Mutating a minibinder against the acetyltransferase YdaF

The target was the putative ribosomal N-acetyltransferase YdaF from Gammaproteobacteria.

Target sequence: MQQIIESHRLILRPFSLADAKHVAELAGDKQISEMTANIPYPYSISDAENWIRTHETLFLSGKGVVYAIVLKATSEVIGAISFPKLENGLGILGYWLGVPYWGSGYATEASKSLISFSKEHYGLTKLQVMHLVGNERSKSVIKKLGIKYVGDQVNRMQGKEREVSVYMSEV

Starting binder: QKRYSFSEDLTEEEKEAFLKEFLKRLKEEGLSEEAEAAEEADKAVFFKILIEEEEKRGSLTYDQILSIFRKSFSFLYFV

All structures and binding outcomes here came from computational prediction rather than measurement.

The first design was K71W+Y77F. Binder Lys71 lay against target Pro40 and formed a salt bridge with Asp47, while binder Tyr77 sat among target Ile39, Trp51, Gly94, Tyr95 and Trp96. The result was a predicted loss. Tryptophan kept the packing but could not pair charges, and phenylalanine lost target Ile39, so either could have been responsible.

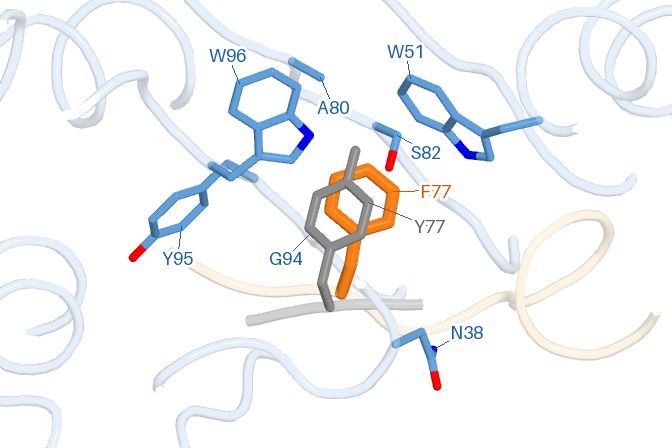
Y77F near target Trp51, Tyr95 and Trp96, with the old side chain gray, the new one orange and target residues blue. Only one of the repeated predictions is pictured each time, with dashes for its possible hydrogen bonds; the text counts only contacts that most of the models share.

Y77M+V79F changed the same tyrosine along with binder Val79, which touched target Tyr95 and Trp96 and hydrogen-bonded through its backbone to Ser138. Predicted binding stayed about level. Methionine retained target Trp51, Tyr95 and Trp96, suggesting that a flexible hydrophobic chain could stand in for the ring. Binder Phe79 traded the valine's contacts for a backbone hydrogen bond to target Asn135.

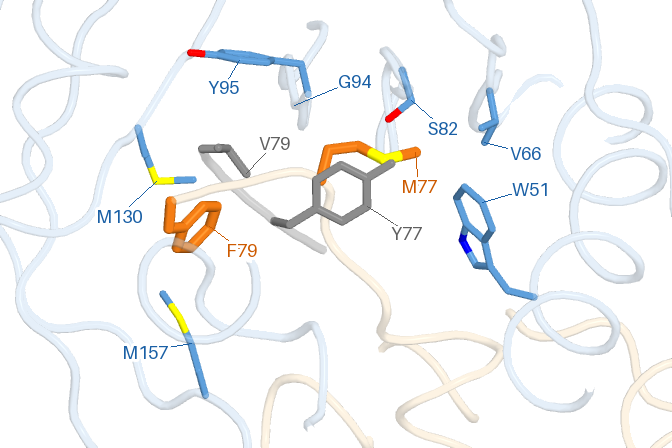
Y77M+V79F near target Trp51, Tyr95 and Met130, with the old binder laid onto the new pose.

E53Y+K71F replaced binder Glu53, which hydrogen-bonded to target Ser46 and Asn50, and the lysine paired with target Asp47. A large predicted loss followed, and the binder could no longer be placed reliably. Exchanging two charged contacts for bulky rings may have been too much for this polar patch.

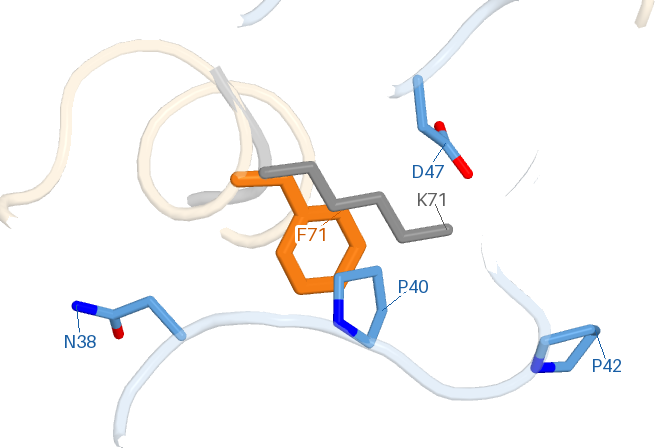
K71F beside target Pro40, Pro42 and Asp47.

In E36D+D42L+E53H, binder Glu53 changed together with Glu36, the salt bridge partner of target Lys85, and Asp42, which rested on target Thr57. This gave a predicted loss. Binder Asp36 and Leu42 made no lasting contacts, and His53 only grazed target Asn50. The aspartate was perhaps too short to reach the lysine.

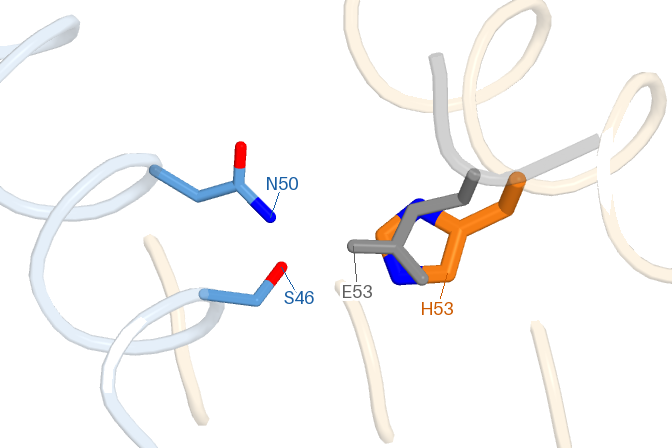
E53H beside target Ser46 and Asn50.

K15N+V45L altered binder Lys15, which had no stable target contact, and Val45, which touched target Thr54. The prediction was essentially unchanged. The longer leucine also reached target Arg53, but binder Glu53 lost its bond to target Ser46, possibly offsetting any benefit.

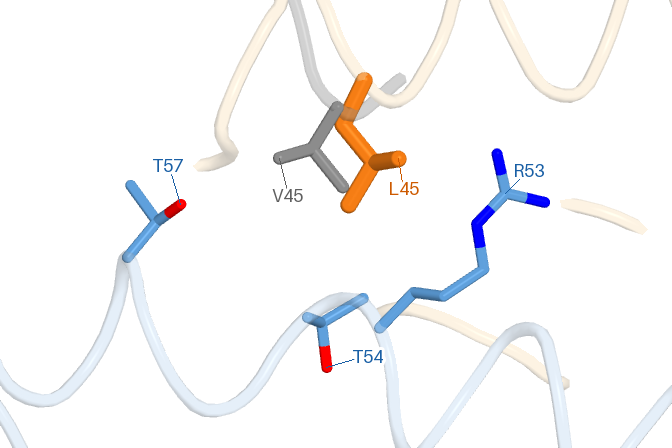
V45L near target Arg53, Thr54 and Thr57.

Next came E53N+R70I+S72N. Besides the glutamate, this replaced binder Arg70, which leaned on target Gln158, and Ser72, which touched target Asn50 and made a backbone hydrogen bond to Thr54. The predicted loss was large. With no dependable model of the complex, the cause could not be traced to one mutation.

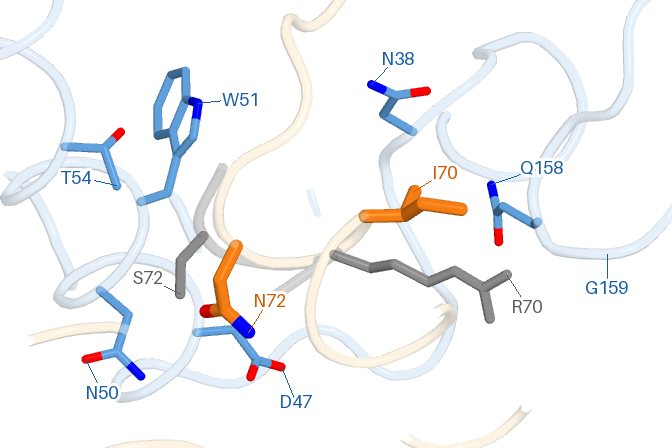
R70I+S72N near target Asn50, Thr54 and Gln158.

L10D+L76N exchanged two binder leucines: Leu10, without a steady contact, and Leu76, which brushed target Asn38. Neither a gain nor a loss was predicted. The asparagine lightly touched target Asn38 and Pro84, and binder Ser74 and Val79 added backbone hydrogen bonds to target Asn38 and Met130, respectively. Neither leucine seemed essential.

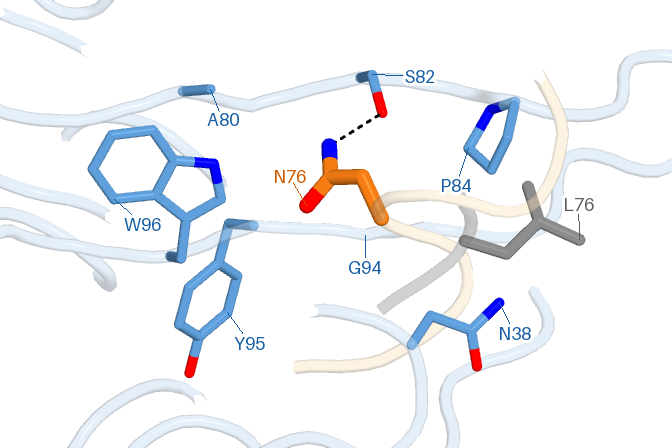
L76N near target Asn38, Ser82 and Pro84.

S72G+F73E+F75L changed binder Ser72, by target Asn50, along with Phe73, on target Thr54, and Phe75, which skimmed target Asn38. It produced a large predicted loss and no trustworthy binding arrangement. Glycine may have loosened the binder's fourth helix, while glutamate put a charge where a ring had packed.

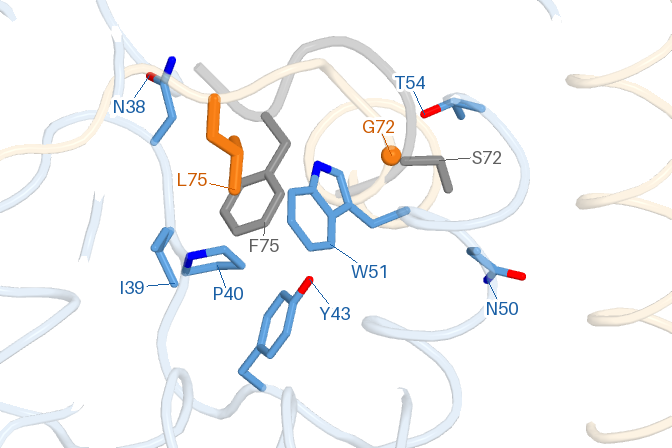
S72G+F75L near target Asn38, Asn50 and Trp51.

E53H+S72A revisited the binder glutamate and serine that both met target Asn50. Predicted binding held roughly steady. Alanine still packed there, suggesting that the serine hydroxyl was dispensable. Histidine made only a glancing contact and binder Lys56 lost its bond to target Ser46, so these hydrogen bonds were not strictly required.

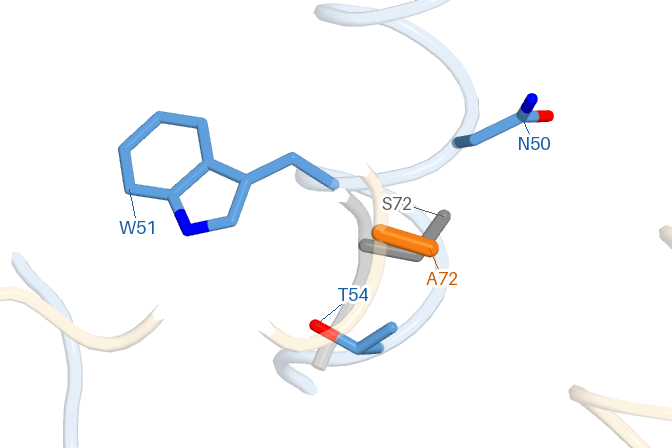
S72A near target Asn50, Trp51 and Thr54.

G30K+E53I replaced that glutamate again, plus binder Gly30, which lay just within reach of target Arg156. Here there was a predicted loss. Both new side chains made only faint contact, and the bonds to target Ser46 and Asn50 disappeared. Since histidine had been tolerated without those bonds, isoleucine may have suited the polar surface less, or the lysine may have been repelled by target Arg156.

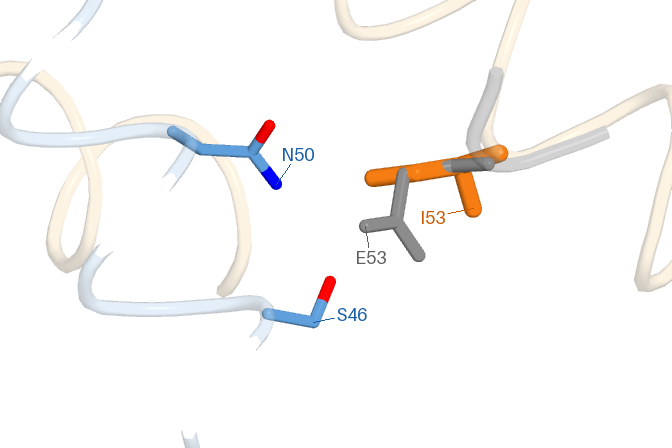
E53I beside target Ser46 and Asn50.

L76G+Y77R, still made on the starting binder, replaced the leucine near target Asn38 and the tyrosine in the pocket lined by target Trp51 and Trp96. It brought a large predicted gain and became the parent sequence. The arginine lay on target Pro84 instead of filling that pocket, and the glycine lightly touched target Asn38, Ser82, Pro84, Gly94 and Tyr95. Farther away, binder Glu33 and Glu34 gained hydrogen bonds to target Asn155 and the Gln158 backbone, respectively. Glycine's flexibility and the tyrosine's removal may have let the tail settle differently, though their effects were not separated.

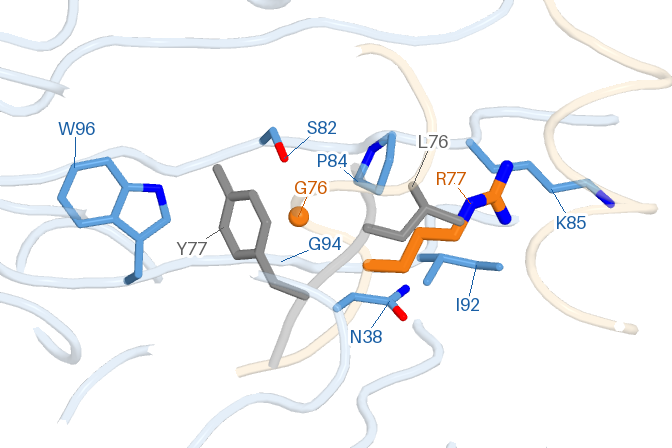
L76G+Y77R near target Asn38, Pro84 and Trp96.

E52D+S72A+S74L changed binder Glu52, paired with target Arg53; Ser72, against target Asn50; and Ser74, whose backbone bonded to target Asn38. A predicted gain made this the new parent sequence. All those interactions survived, and binder Val79 reached target His131, although some contacts elsewhere vanished. The contacts did not clearly explain the gain; alanine's preference for helices may have contributed.

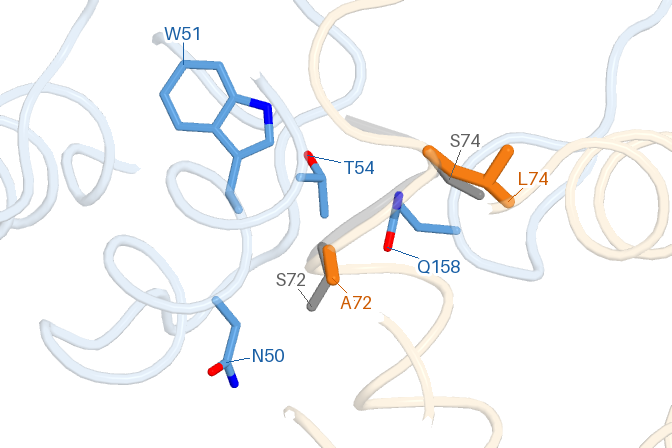
S72A+S74L near target Asn50, Thr54 and Gln158.

L31Y+F78Y followed. Binder Leu31 rested on target Arg156, while binder Phe78 packed against target Asn38, Met130, Met157 and Val164 and paired backbones with Tyr95. The outcome was a predicted gain, and both mutations were carried forward. Binder Tyr31 extended to target Gly159, and binder Glu29 gained a backbone bond to target Arg156. Binder Tyr78 kept the ring's contacts, adding target Ala37 and a hydrogen bond to Asn155. Either tyrosine may have helped by adding contacts without sacrificing packing.

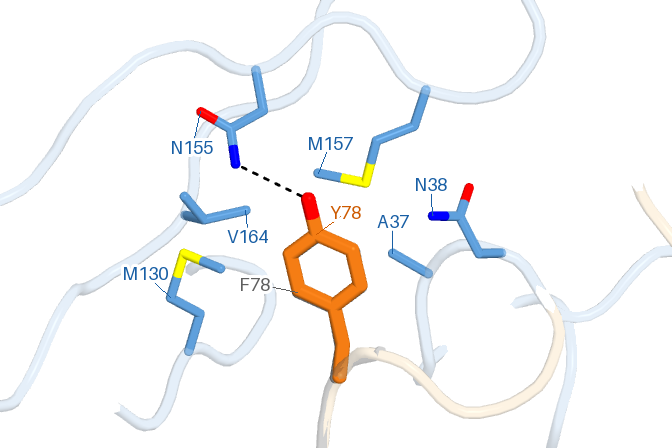
F78Y among target Met130, Asn155, Met157 and Val164.

I49H+K71R replaced binder Ile49, which lay on target Asn50, and Lys71, which engaged target Pro40, Asp47 and the Pro42 backbone. The design suffered a large predicted loss. Arginine preserved the lysine's interactions, while histidine bonded to the target Asn50 backbone and pressed against Arg53. Binder Asp52 lost its salt bridge and Glu53 its hydrogen bonds, so the histidine may have disrupted its polar neighbors.

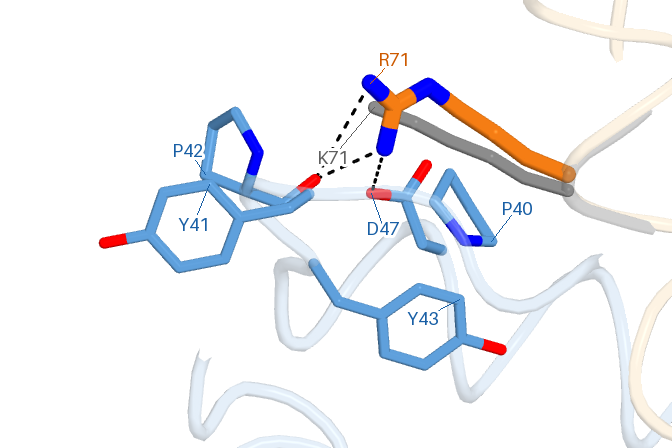
K71R near target Pro40, Pro42 and Asp47.

E53D+L74F shortened the glutamate facing target Ser46 and Asn50 and enlarged binder Leu74, by then only brushing target Asn38. This came out as a predicted loss. Phenylalanine gained packing and a backbone bond with that asparagine, but the aspartate had no steady contact, and binder Asp52 and Lys56 lost their polar links. The shorter reach plausibly cost more than the ring supplied.

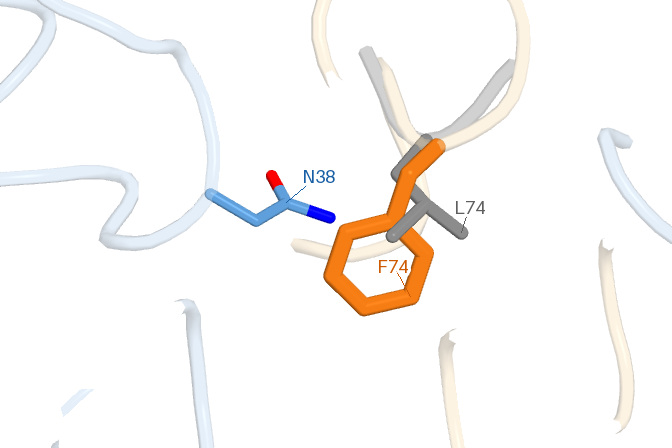
L74F beside target Asn38.

E34D+F75Y+V79P altered binder Glu34, marginally touching target Gln158 and Gly159, and two tail residues. In this parent sequence, binder Phe75 sat among target Ala27, Ile39, Pro40, Tyr43, Trp51 and Trp96. Binder Val79 nestled by target Tyr95, Val129, His131 and Ile142 and paired backbones with Met130. A loss was predicted. Proline, which lacks an amide hydrogen, gave up that pairing, and binder Tyr78 lost its backbone bond to target Tyr95. That was a likely cause, although binder Tyr75 also lost target Pro40.

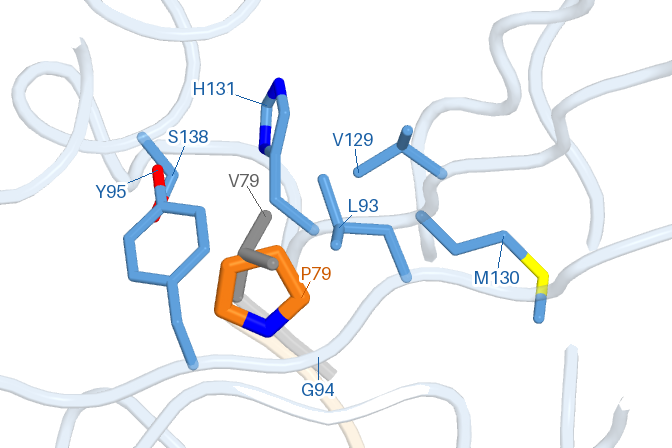
V79P near target Tyr95, Val129, Met130 and Ser138.

G30W+E33Q+E34Q changed binder Gly30, near target Arg156; Glu33, now hydrogen-bonded to target Asn38; and Glu34, near target Gln158. The prediction showed a loss. Tryptophan lay on target Met157, the glutamines made only slight contacts, and binder Glu29, Tyr31 and Arg70 lost interactions with the surrounding target segment. Added bulk or lost charge may have shifted the binder.

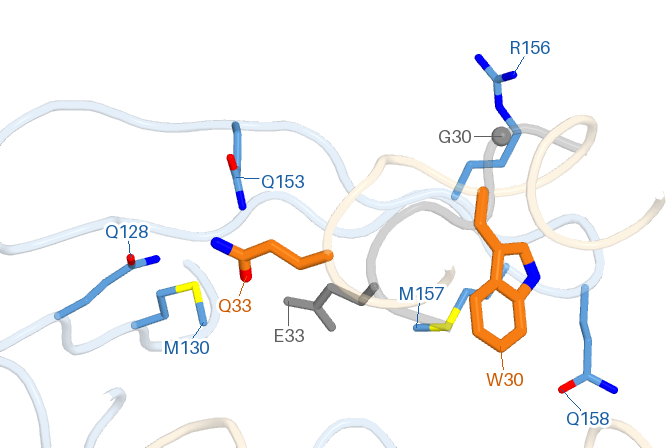
G30W+E33Q near target Met130, Arg156 and Met157, with the old binder laid onto the new pose.

I49K+A72D+Y78L replaced binder Ile49 and Ala72, both against target Asn50, and the tyrosine bonded to target Asn155. A large predicted loss resulted, leaving the binder's placement uncertain. New charges at close packing sites and removal of the ring were both plausible causes.

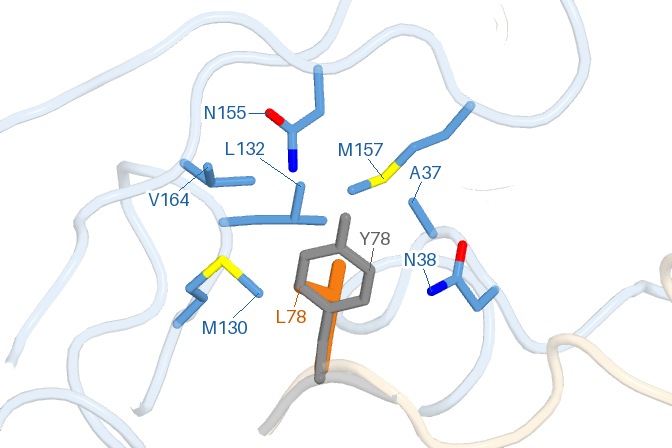
Y78L among target Met130, Asn155 and Met157.

The best design overall was L31Y+E52D+S72A+S74L+L76G+Y77R+F78Y, a large predicted gain over the start with a confidently modelled interface.

Final binder: QKRYSFSEDLTEEEKEAFLKEFLKRLKEEGYSEEAEAAEEADKAVFFKILIDEEEKRGSLTYDQILSIFRKAFLFGRYV

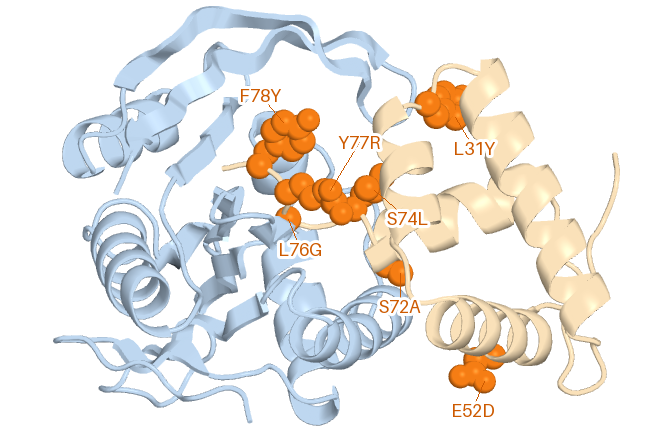
The final complex, with the target pale blue, the binder pale orange and side chains that differ from the start as orange spheres.

For this target, the predictions favored a binder tail combining hydrophobic packing with backbone hydrogen bonds. On the binder, that meant Phe75 in the target's Trp51 and Trp96 pocket, Gly76 together with Arg77, Tyr78 reaching target Asn155, and Val79 pairing with the target Met130 backbone. Along the binder's helices, they favored a positive residue at 71 facing target Asp47, acids at 36 and 52 facing target Lys85 and Arg53, and glutamate at 53, although histidine was tolerated once. Binder Ile49 and a small residue at 72 covered target Asn50, while binder Phe73 lay on target Thr54 and binder Tyr31 on target Arg156.

The binder changes to avoid, all tested only in combinations, were proline at 79, leucine at 78, aromatics at 71, large residues at 30, shortened acids at 36 or 53, and charged or larger polar replacements at 49, 72 and 73.